The target is a bacterial YcfA family protein.

Target sequence: MFLAKYVTLSVTEIPPVQRSGSMKVREVINRLETDGWYLARTKGSHRQFKHPDKTGTVTVSGKPNVDVPIGTLKNIWRQAQLEEE

Starting antibody Fv, with the heavy and light chains each numbered sequentially: VH: QVQLKESGPGLVAPSQSLSITCTVSGFSLTSAAINWIRQPPGKGLEWLGMIHLSGVTFYNSALKSRLSITKDNSKSQVFLKMNSLQTDDTARYYCARIDLGKGPGGILDYWGQGTLVTVSA VL: DIQMTQTTSSLSASLGDRVTISCRASHDPEGFLNWYQQKPDGTLKLLIYYADDLESGVPSRFSGSGSGTDYSLTISNLEQEDVATYFCQQLEDGEITFGGGTKLEIK

The two are predicted to dock like this:
């Protein structure tokens, strides 16, 4: 049952590990936007995100339902100053 | 239950400013972006701008100089101001939500019913 | 300068027909393309997001398809309640752009 695993978590948190290192483009973007990143510019297939309180940009490419390769995902989290997932 | 409702002046004289309030319920403005869209009679939809949950704003580049979008998270209200109105600004004005839980890509999942604004001498 | 083109502005069909509404984007939305229905009273609702994902509560006779710059909305068994205007939409460079709309009528 999910409830026992969530007793120490806020109601908005979800357990971190449910898929073996794969996330879809739409999920990556959703995580960025939840942190306050917003889409600032699109160059071809590249979507550039900015944050009002963080420096730099984060770039995400691809269709919403495509898996993001693990190396690309690690770079995205590093640029976004977020935990690896 | 998610709801959005626009409240505006109905009739505005040319050269004056338009102020419309979008009052939301069933969700928090800290988890959603609110968009303004208008539709002139018999015509299509024209996006005016949005305010992101962070407070950052985006505007239709053709109208940017006349638009201001602000919000009050504690009152669950988003405000549209449009300056220098002309008769071709006559339209139904809608607010609509992009919910982060739904996902990215500008998905306008809930819309208000719209409020008619007529610009006439 | 992003444009969404729905070349058919008005379409008449019979009950039970299969109709297809087209949308062409000037810039590839990478599958981030949404469809909306506007009823005659002006109310708007989301039908399809991400080109082919059906919104909850929308009848399964609605479907979306497409890739690159070319997208379609299909209604496979037209009903009276489907009388509406249909808009495609994308978000690019922080701006939302709608197609010009396709008005569907029952003859």
């Amino acid at each position: 049952m999910f409830l026992a695993k969530y007793v120490t978590l806020s109601v908005t948190e979800i357990p971190p590990v449910q898929r073996s290192g794969s996330m879809k483009v739409r999920e990556v973007i959703n995580r960025l936007e939840t942190d306050g990143w917003y889409l600032a510019r699109t160059k071809g297939s590249h979507r550039q995100f900015k944050h009002p309180d963080k420096t730099g940009t984060v770039t995400v490419s691809g269709k919403p339902n495509v898996d993001v390769p693990i190396g690309t995902l690690k770079n995205i989290w590093r640029q976004a100053q977020l935990e690896e997932e | 239950q998610v709801q959005l409702k626009e409240s505006g002046p109905g009739l505005v004289a040319p050269s004056q400013s338009l102020s419309i309030t979008c009052t939301v319920s069933g969700f928090s403005l800290t988890s959603a972006a609110i968009n303004w869209i208008r539709q002139p009679p018999g015509k299509g939809l024209e996006w005016l701008g949005m305010i992101h949950l962070s407070g950052v704003t985006f505007y239709n580049s053709a109208l940017k100089s006349r638009l201001s979008i602000t919000k009050d998270n504690s009152k669950s209200q988003v405000f549209l101001k449009m300056n220098s109105l002309q008769t071709d600004d006559t339209a139904r004005y809608y607010c609509a939500r992009i919910d982060l839980g739904k996902g990215p890509g500008g998905i306008l999942d809930y819309w208000g019913q719209g409020t008619l604004v007529t610009v006439s001498a | 300068d992003i444009q969404m083109t729905q070349t058919t502005s008005s379409l008449s069909a019979s009950l039970g027909d299969r109709v297809t509404i087209s949308c062409r984007a000037s810039h590839d939305p990478e599958g981030f393309l949404n469809w909306y229905q506007q009823k005659p009273d002006g109310t708007l609702k989301l039908l399809i997001y991400y080109a082919d994902d059906l919104e909850s509560g929308v009848p399964s006779r609605f479907s979306g398809s497409g890739s690159g710059t070319d997208y379609s909305l299909t209604i496979s068994n037209l009903e009276q309640e489907d009388v509406a205007t249909y808009f495609c939409q994308q978000l690019e460079d922080g701006e939302i752009t709608f197609g010009g709309g396709t008005k569907l009528e029952i003859k």

All structures and binding changes described here are computed predictions, not laboratory measurements.

## Design 1: light F32Y

Light F32, in CDR-L1, rests against target R47 and P64, and the swap F32Y adds a hydroxyl to its ring. The change is predicted to be neutral, so the starting design remains the running best. Tyrosine keeps the old contacts, reaches target K63 and hydrogen-bonds to the backbone of target G62. Extra contacts alone evidently do not guarantee a gain.

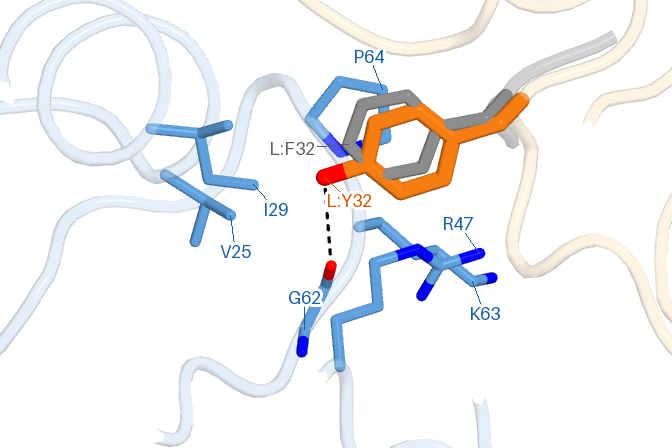
Light F32Y near target R47, G62, K63 and P64, with the old side chain gray, the new one orange and target residues blue. Here and below, any dashes link polar atoms that lie close in one sampled model; some don't hold up in repeat predictions, and the text doesn't count them.

## Design 2: light D93W

In CDR-L3, light D93 touches target R41 and hydrogen-bonds to the backbone of target T42. With D93W, computed binding goes down, and the swap is dropped. The variant cannot be placed reliably on the target, but a bulky ring plausibly fits poorly where a short polar group meets the backbone.

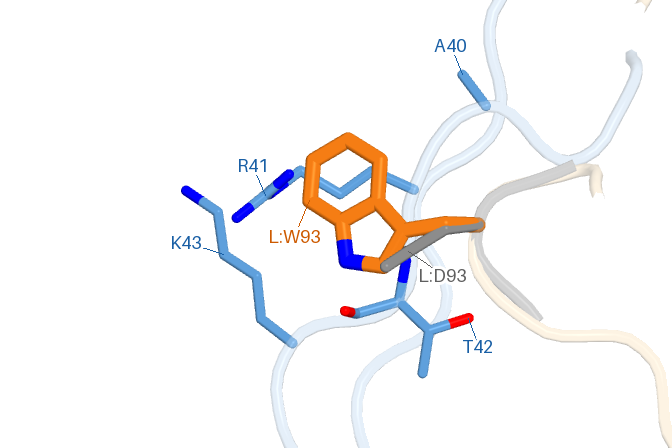
Light D93W, laid onto the earlier design's pose, beside target R41, T42 and K43.

## Design 3: light F32E

Light F32E replaces the ring lying against target R47 and P64 with a carboxylate. The design scores below the running best, and its placement is uncertain. Although glutamate might seem a natural partner for arginine, the position probably needs a flat surface to lay against the arginine and proline.

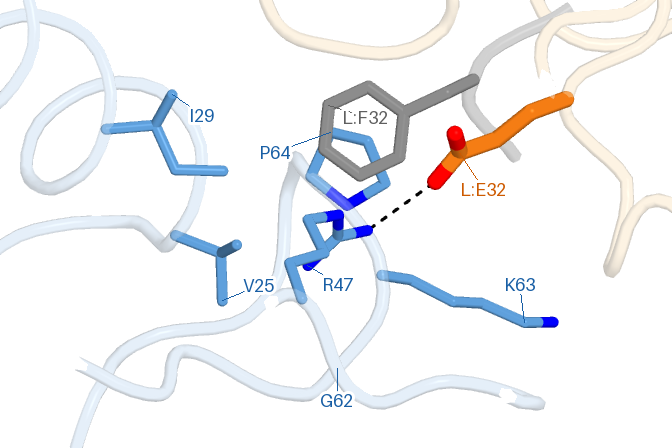
Light F32E with target I29, R47 and P64.

## Design 4: light P29W

Light P29, in CDR-L1, hydrogen-bonds through its backbone to target R47. The swap P29W comes out behind in the prediction and yields no dependable model of the complex. Proline restricts backbone rotation, so it may help hold this loop in a shape that suits the target.

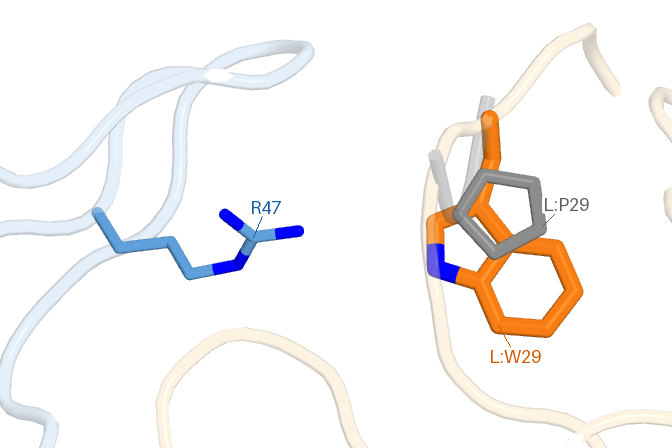
Light P29W beside target R47.

## Design 5: heavy H52A and light F32Y

Heavy H52A trims a CDR-H2 residue that touches target G36 and Y38, while light F32Y alters the ring next to target R47 and P64. Predicted affinity is lower, and the new contacts cannot be assigned with confidence. Since F32Y alone is neutral in this background, the likely cause is the loss of the histidine ring, whose space alanine cannot fill.

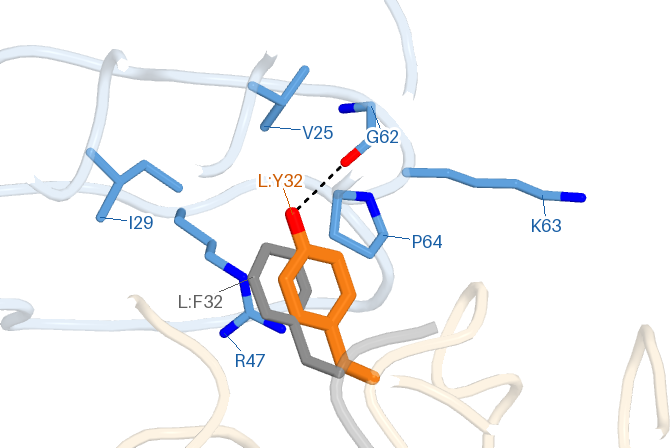
Light F32Y, one of the paired swaps, near target R47, G62 and P64.

## Design 6: heavy F58W and light E30H

Heavy F58W enlarges a CDR-H2 ring that meets target Y38, and light E30H replaces a CDR-L1 acid that touches target S45. The pair is predicted to be deleterious, leaving the starting design in place. With no trustworthy structure and neither swap tried alone, the loss cannot be traced to either one.

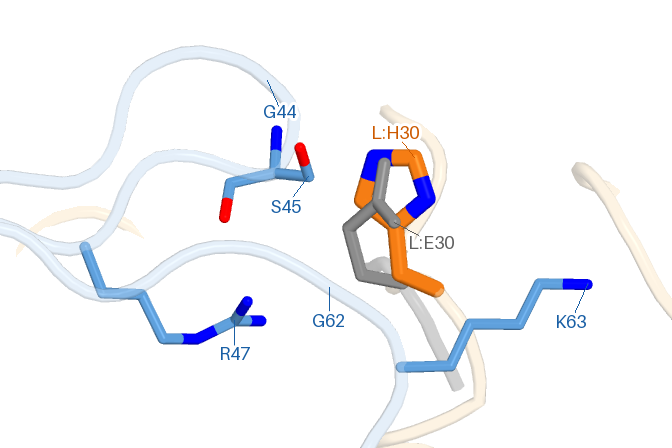
Light E30H near target G44, S45 and K63.

## Design 7: light G31D

Light G31, in CDR-L1, only grazes target P64, and G31D gives it a short acidic side chain. Computed binding goes up, and this design becomes the running best. The aspartate lies against target K63 and P64. It probably fills space that glycine leaves empty, and its charge may suit the lysine, although no salt bridge appears.

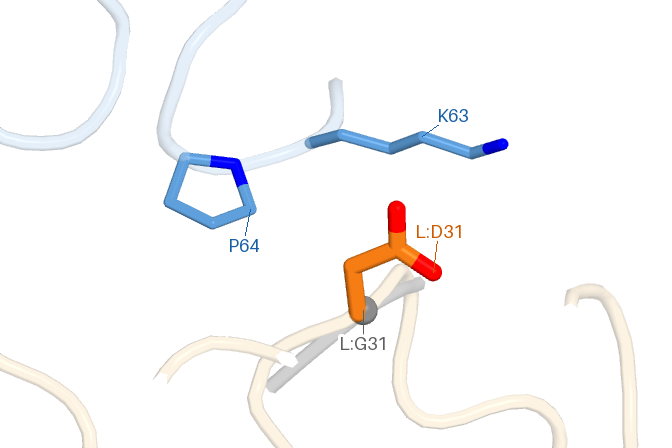
Light G31D beside target K63 and P64.

## Design 8: heavy V56I

In the running best, heavy V56 of CDR-H2 makes no consistent contact with the target. Lengthening it by one carbon with V56I leaves predicted affinity about the same, so valine stays. Isoleucine does reach target Y38 and P52, but perhaps buries too little surface to matter.

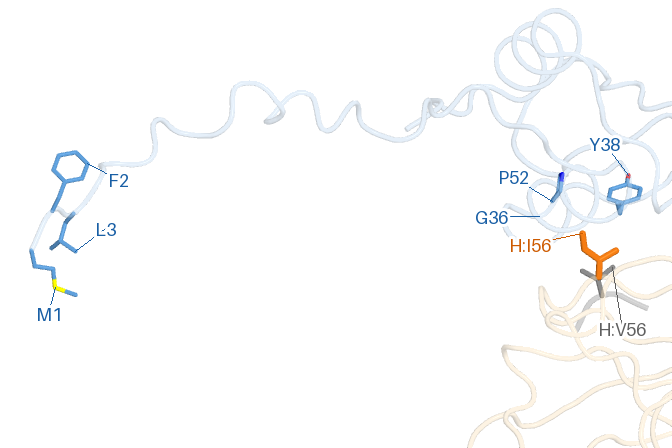
Heavy V56I with target G36, Y38 and P52.

## Design 9: heavy S31R and light D31I

Heavy S31R changes a CDR-H1 residue with no lasting target contact, and light D31I replaces the aspartate against target K63 and P64. The design comes out far behind in the prediction, with no reliable placement. A branched hydrocarbon may be a poor substitute for an acid beside lysine, but the added arginine could also be responsible.

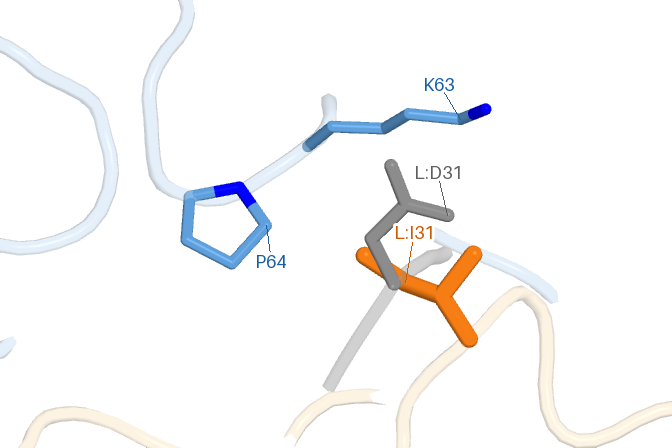
Light D31I next to target K63 and P64.

## Design 10: light D31G and light D53E

Light D31G removes the side chain touching target K63 and P64, while light D53E lengthens a CDR-L2 acid that hydrogen-bonds to target N65. Computed binding holds about level, and both aspartates are retained.

The variant shifts on the target. Its glycine only brushes target P64, while its glutamate keeps the bond to target N65 and forms a salt bridge with target R26. A gain at light position 53 may offset the loss at 31, though the shift complicates that reading.

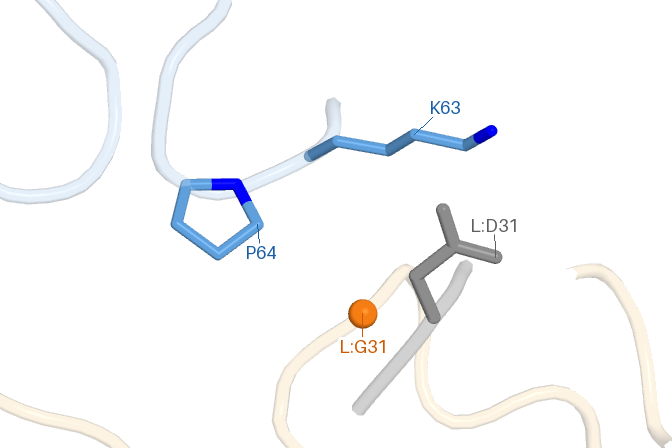
Light D31G with target K63 and P64.

## Design 11: light E30Y and light E92Y

Light E30 touches target S45, and light E92, in CDR-L3, touches target T42. The swaps E30Y and E92Y turn both acids into aromatics. Predicted affinity is higher, and both join the running best.

Light Y30 spreads over target G44, S45 and K63. Light Y92 stays against target T42 and hydrogen-bonds to its backbone, while the backbone of light D93 gains a bond to the same threonine. Broad rings probably cover this stretch of small target residues better than flexible acids do, but the credit belongs to the pair.

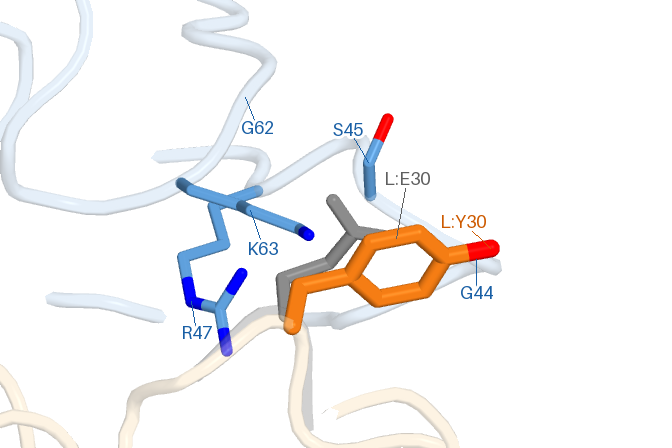
Light E30Y near target G44, S45 and K63.

## Design 12: heavy P104W

Heavy P104, in CDR-H3, sits against R26 and I29 on a target helix. The swap P104W is predicted to be beneficial and is carried forward. Tryptophan spans target I29 and E33 on the helix and L39 on a strand. Elsewhere, light F32 gains contact with target I29, and light D53 forms a salt bridge with target R26. The gain may therefore reflect a resettling of the interface as much as the larger ring itself.

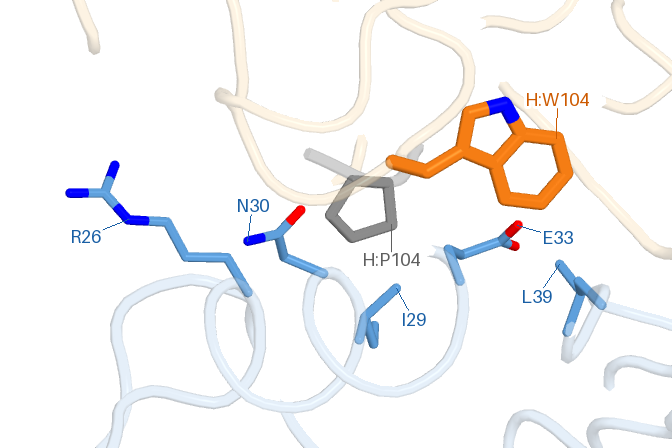
Heavy P104W among target R26, I29, E33 and L39.

## Design 13: heavy F58L and light F32N

Heavy F58 leans on target Y38, and light F32 now contacts target I29, R47, K63 and P64. With F58L and F32N, the design scores below the running best and is set aside. Leucine only skims target L39, asparagine hardly reaches target R47 and P64, and light D31 loses contact with P64. Lost aromatic packing is the likely cost, although the share of each swap is unknown.

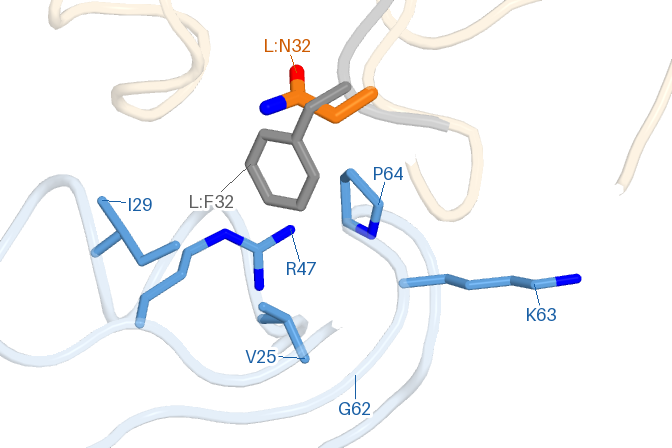
Light F32N with target I29, R47, K63 and P64.

## Design 14: light P29L and light Y30R

Light P29L replaces the proline whose backbone bonds to target R47, and light Y30R replaces the ring covering target G44 and S45. Computed binding goes down, so neither is kept. Leucine makes only glancing contact with target R47, without the hydrogen bond, and arginine retains only target S45. A looser loop, poorer coverage or both could explain the result.

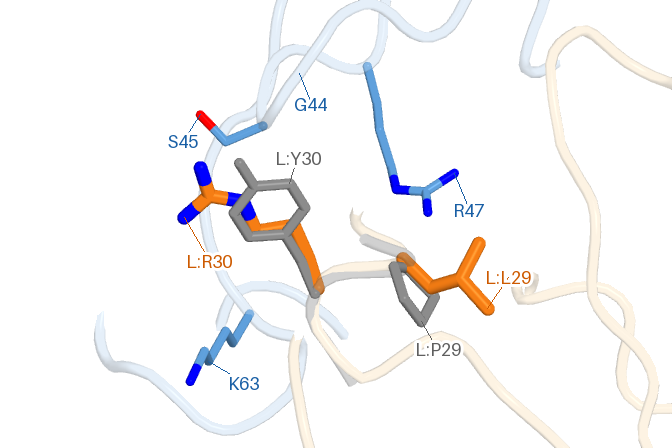
Light P29L and Y30R near target G44, S45 and R47.

## Design 15: heavy H52S and heavy L53R

Heavy H52 now hydrogen-bonds to target E33 and nestles against E33, G36 and Y38, while its neighbor heavy L53 scarcely reaches E33. The swaps H52S and L53R come out behind in the prediction and are discarded. Serine has no stable hold on the target, whereas arginine touches target T34 and bonds to the backbone of E33 and T34. These additions apparently fail to make up for the histidine, in keeping with design 5.

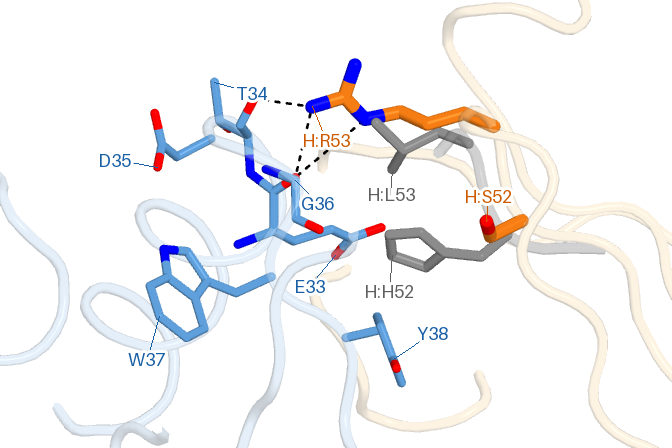
Heavy H52S and L53R beside target E33, T34, G36 and Y38.

## Design 16: light D93N

Light D93 touches target R41 and hydrogen-bonds with target T42. The swap D93N removes its charge while preserving its shape. Predicted affinity is essentially unchanged, and aspartate stays. Asparagine keeps the hydrogen bonding and rests on T42 instead of R41. Read alongside design 2, this suggests that compact polar character matters more here than charge.

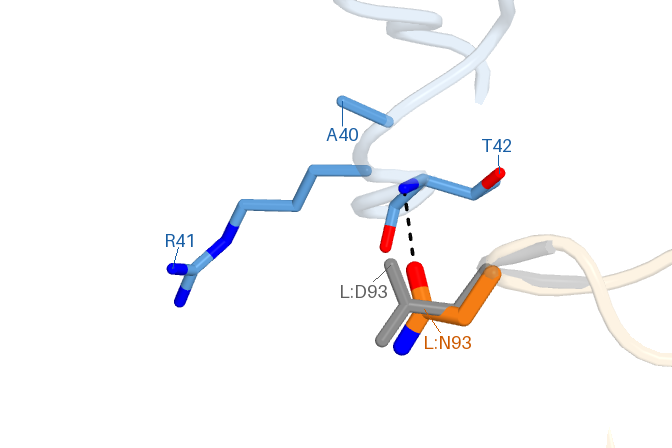
Light D93N with target A40, R41 and T42.

## Design 17: light F32Y and light G94S

Light F32Y modifies the ring against target I29, R47, K63 and P64, and light G94S changes a CDR-L3 glycine that just brushes target L39. The design comes out ahead in the prediction and becomes the running best.

Tyrosine lies against target R47 and P64 and hydrogen-bonds to R47 and the backbone of G62, while serine makes no consistent contact. Heavy W104 gains contact with target Y38 and F49, and its backbone bonds to target R47. In exchange, heavy H52 leaves target G36, light L91 leaves target L39, and the backbone of light D93 loses its bond to target T42. Because F32Y is neutral in design 1, the gain may depend on the changed background, on an indirect effect of serine, or on both.

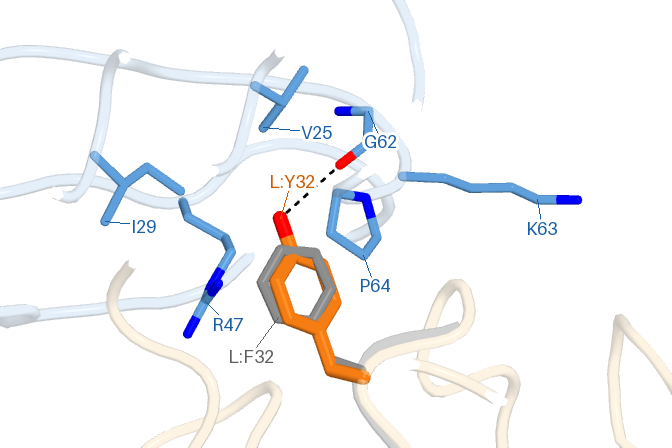
Light F32Y among target I29, R47, G62 and P64.

## Design 18: heavy W104P

Heavy W104 now contacts target E33, Y38, L39 and F49, and its backbone bonds to target R47. Restoring proline with W104P is predicted to be neutral, so tryptophan stays. Proline touches just target I29 and E33, and heavy H52 loses its packing against E33. The contacts do not explain why so little changes, but the advantage seen in design 12 appears to depend on the surrounding interface.

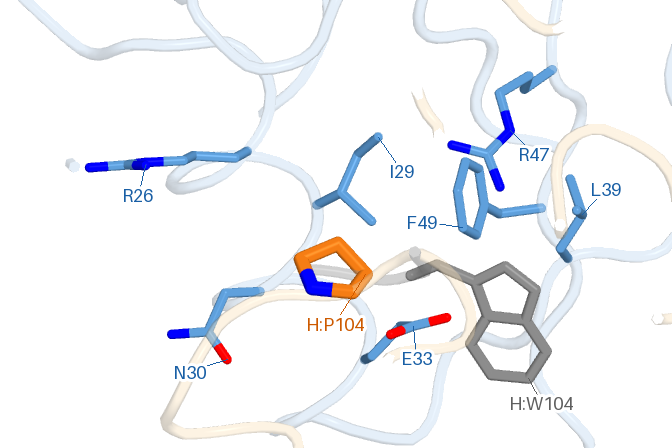
Heavy W104P near target I29, E33, L39 and F49.

## What the target favors

The overall best is design 17, which comes out far ahead of the starting design in the prediction and has a confidently modelled interface. It carries heavy P104W and light E30Y, G31D, F32Y, E92Y and G94S.

Final sequence: VH: QVQLKESGPGLVAPSQSLSITCTVSGFSLTSAAINWIRQPPGKGLEWLGMIHLSGVTFYNSALKSRLSITKDNSKSQVFLKMNSLQTDDTARYYCARIDLGKGWGGILDYWGQGTLVTVSA VL: DIQMTQTTSSLSASLGDRVTISCRASHDPYDYLNWYQQKPDGTLKLLIYYADDLESGVPSRFSGSGSGTDYSLTISNLEQEDVATYFCQQLYDSEITFGGGTKLEIK

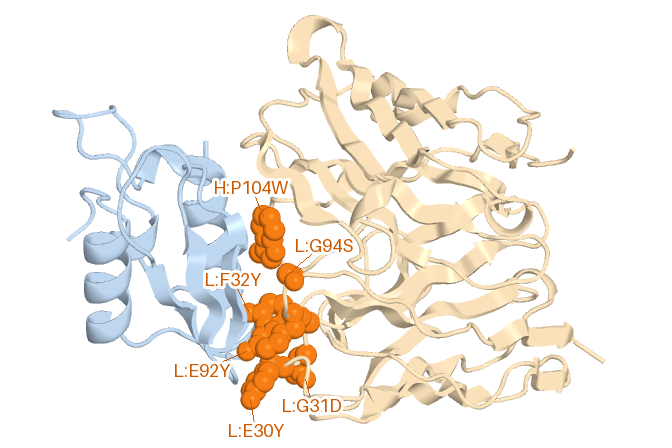
The whole final complex, with the target pale blue, the binder pale orange and side chains that differ from the start as orange spheres.

On the light chain, the predictions favor aromatic rings over the target's T42–R47 and G62–P64 stretches. Tyrosines at light 30 and 92 help as a pair, and light 32 suits phenylalanine or tyrosine against target R47 and P64. Aspartate is favored at light 31, beside target K63, and an acid at light 53 can engage target R26 and N65. Light 93 accepts either aspartate or asparagine.

On the heavy chain, the predictions favor keeping H52 against target E33 and Y38 and, less certainly, F58 against Y38. Tryptophan at heavy 104 covers a broad patch around target L39, though proline does about as well in the final background. Heavy 56 tolerates valine or isoleucine.

The predictions argue against tryptophan at light 29 or 93 and glutamate at light 32. Paired swaps also caution against shrinking heavy H52, replacing light P29 with leucine, putting isoleucine at light 31, or giving up the rings at light 30 and 32.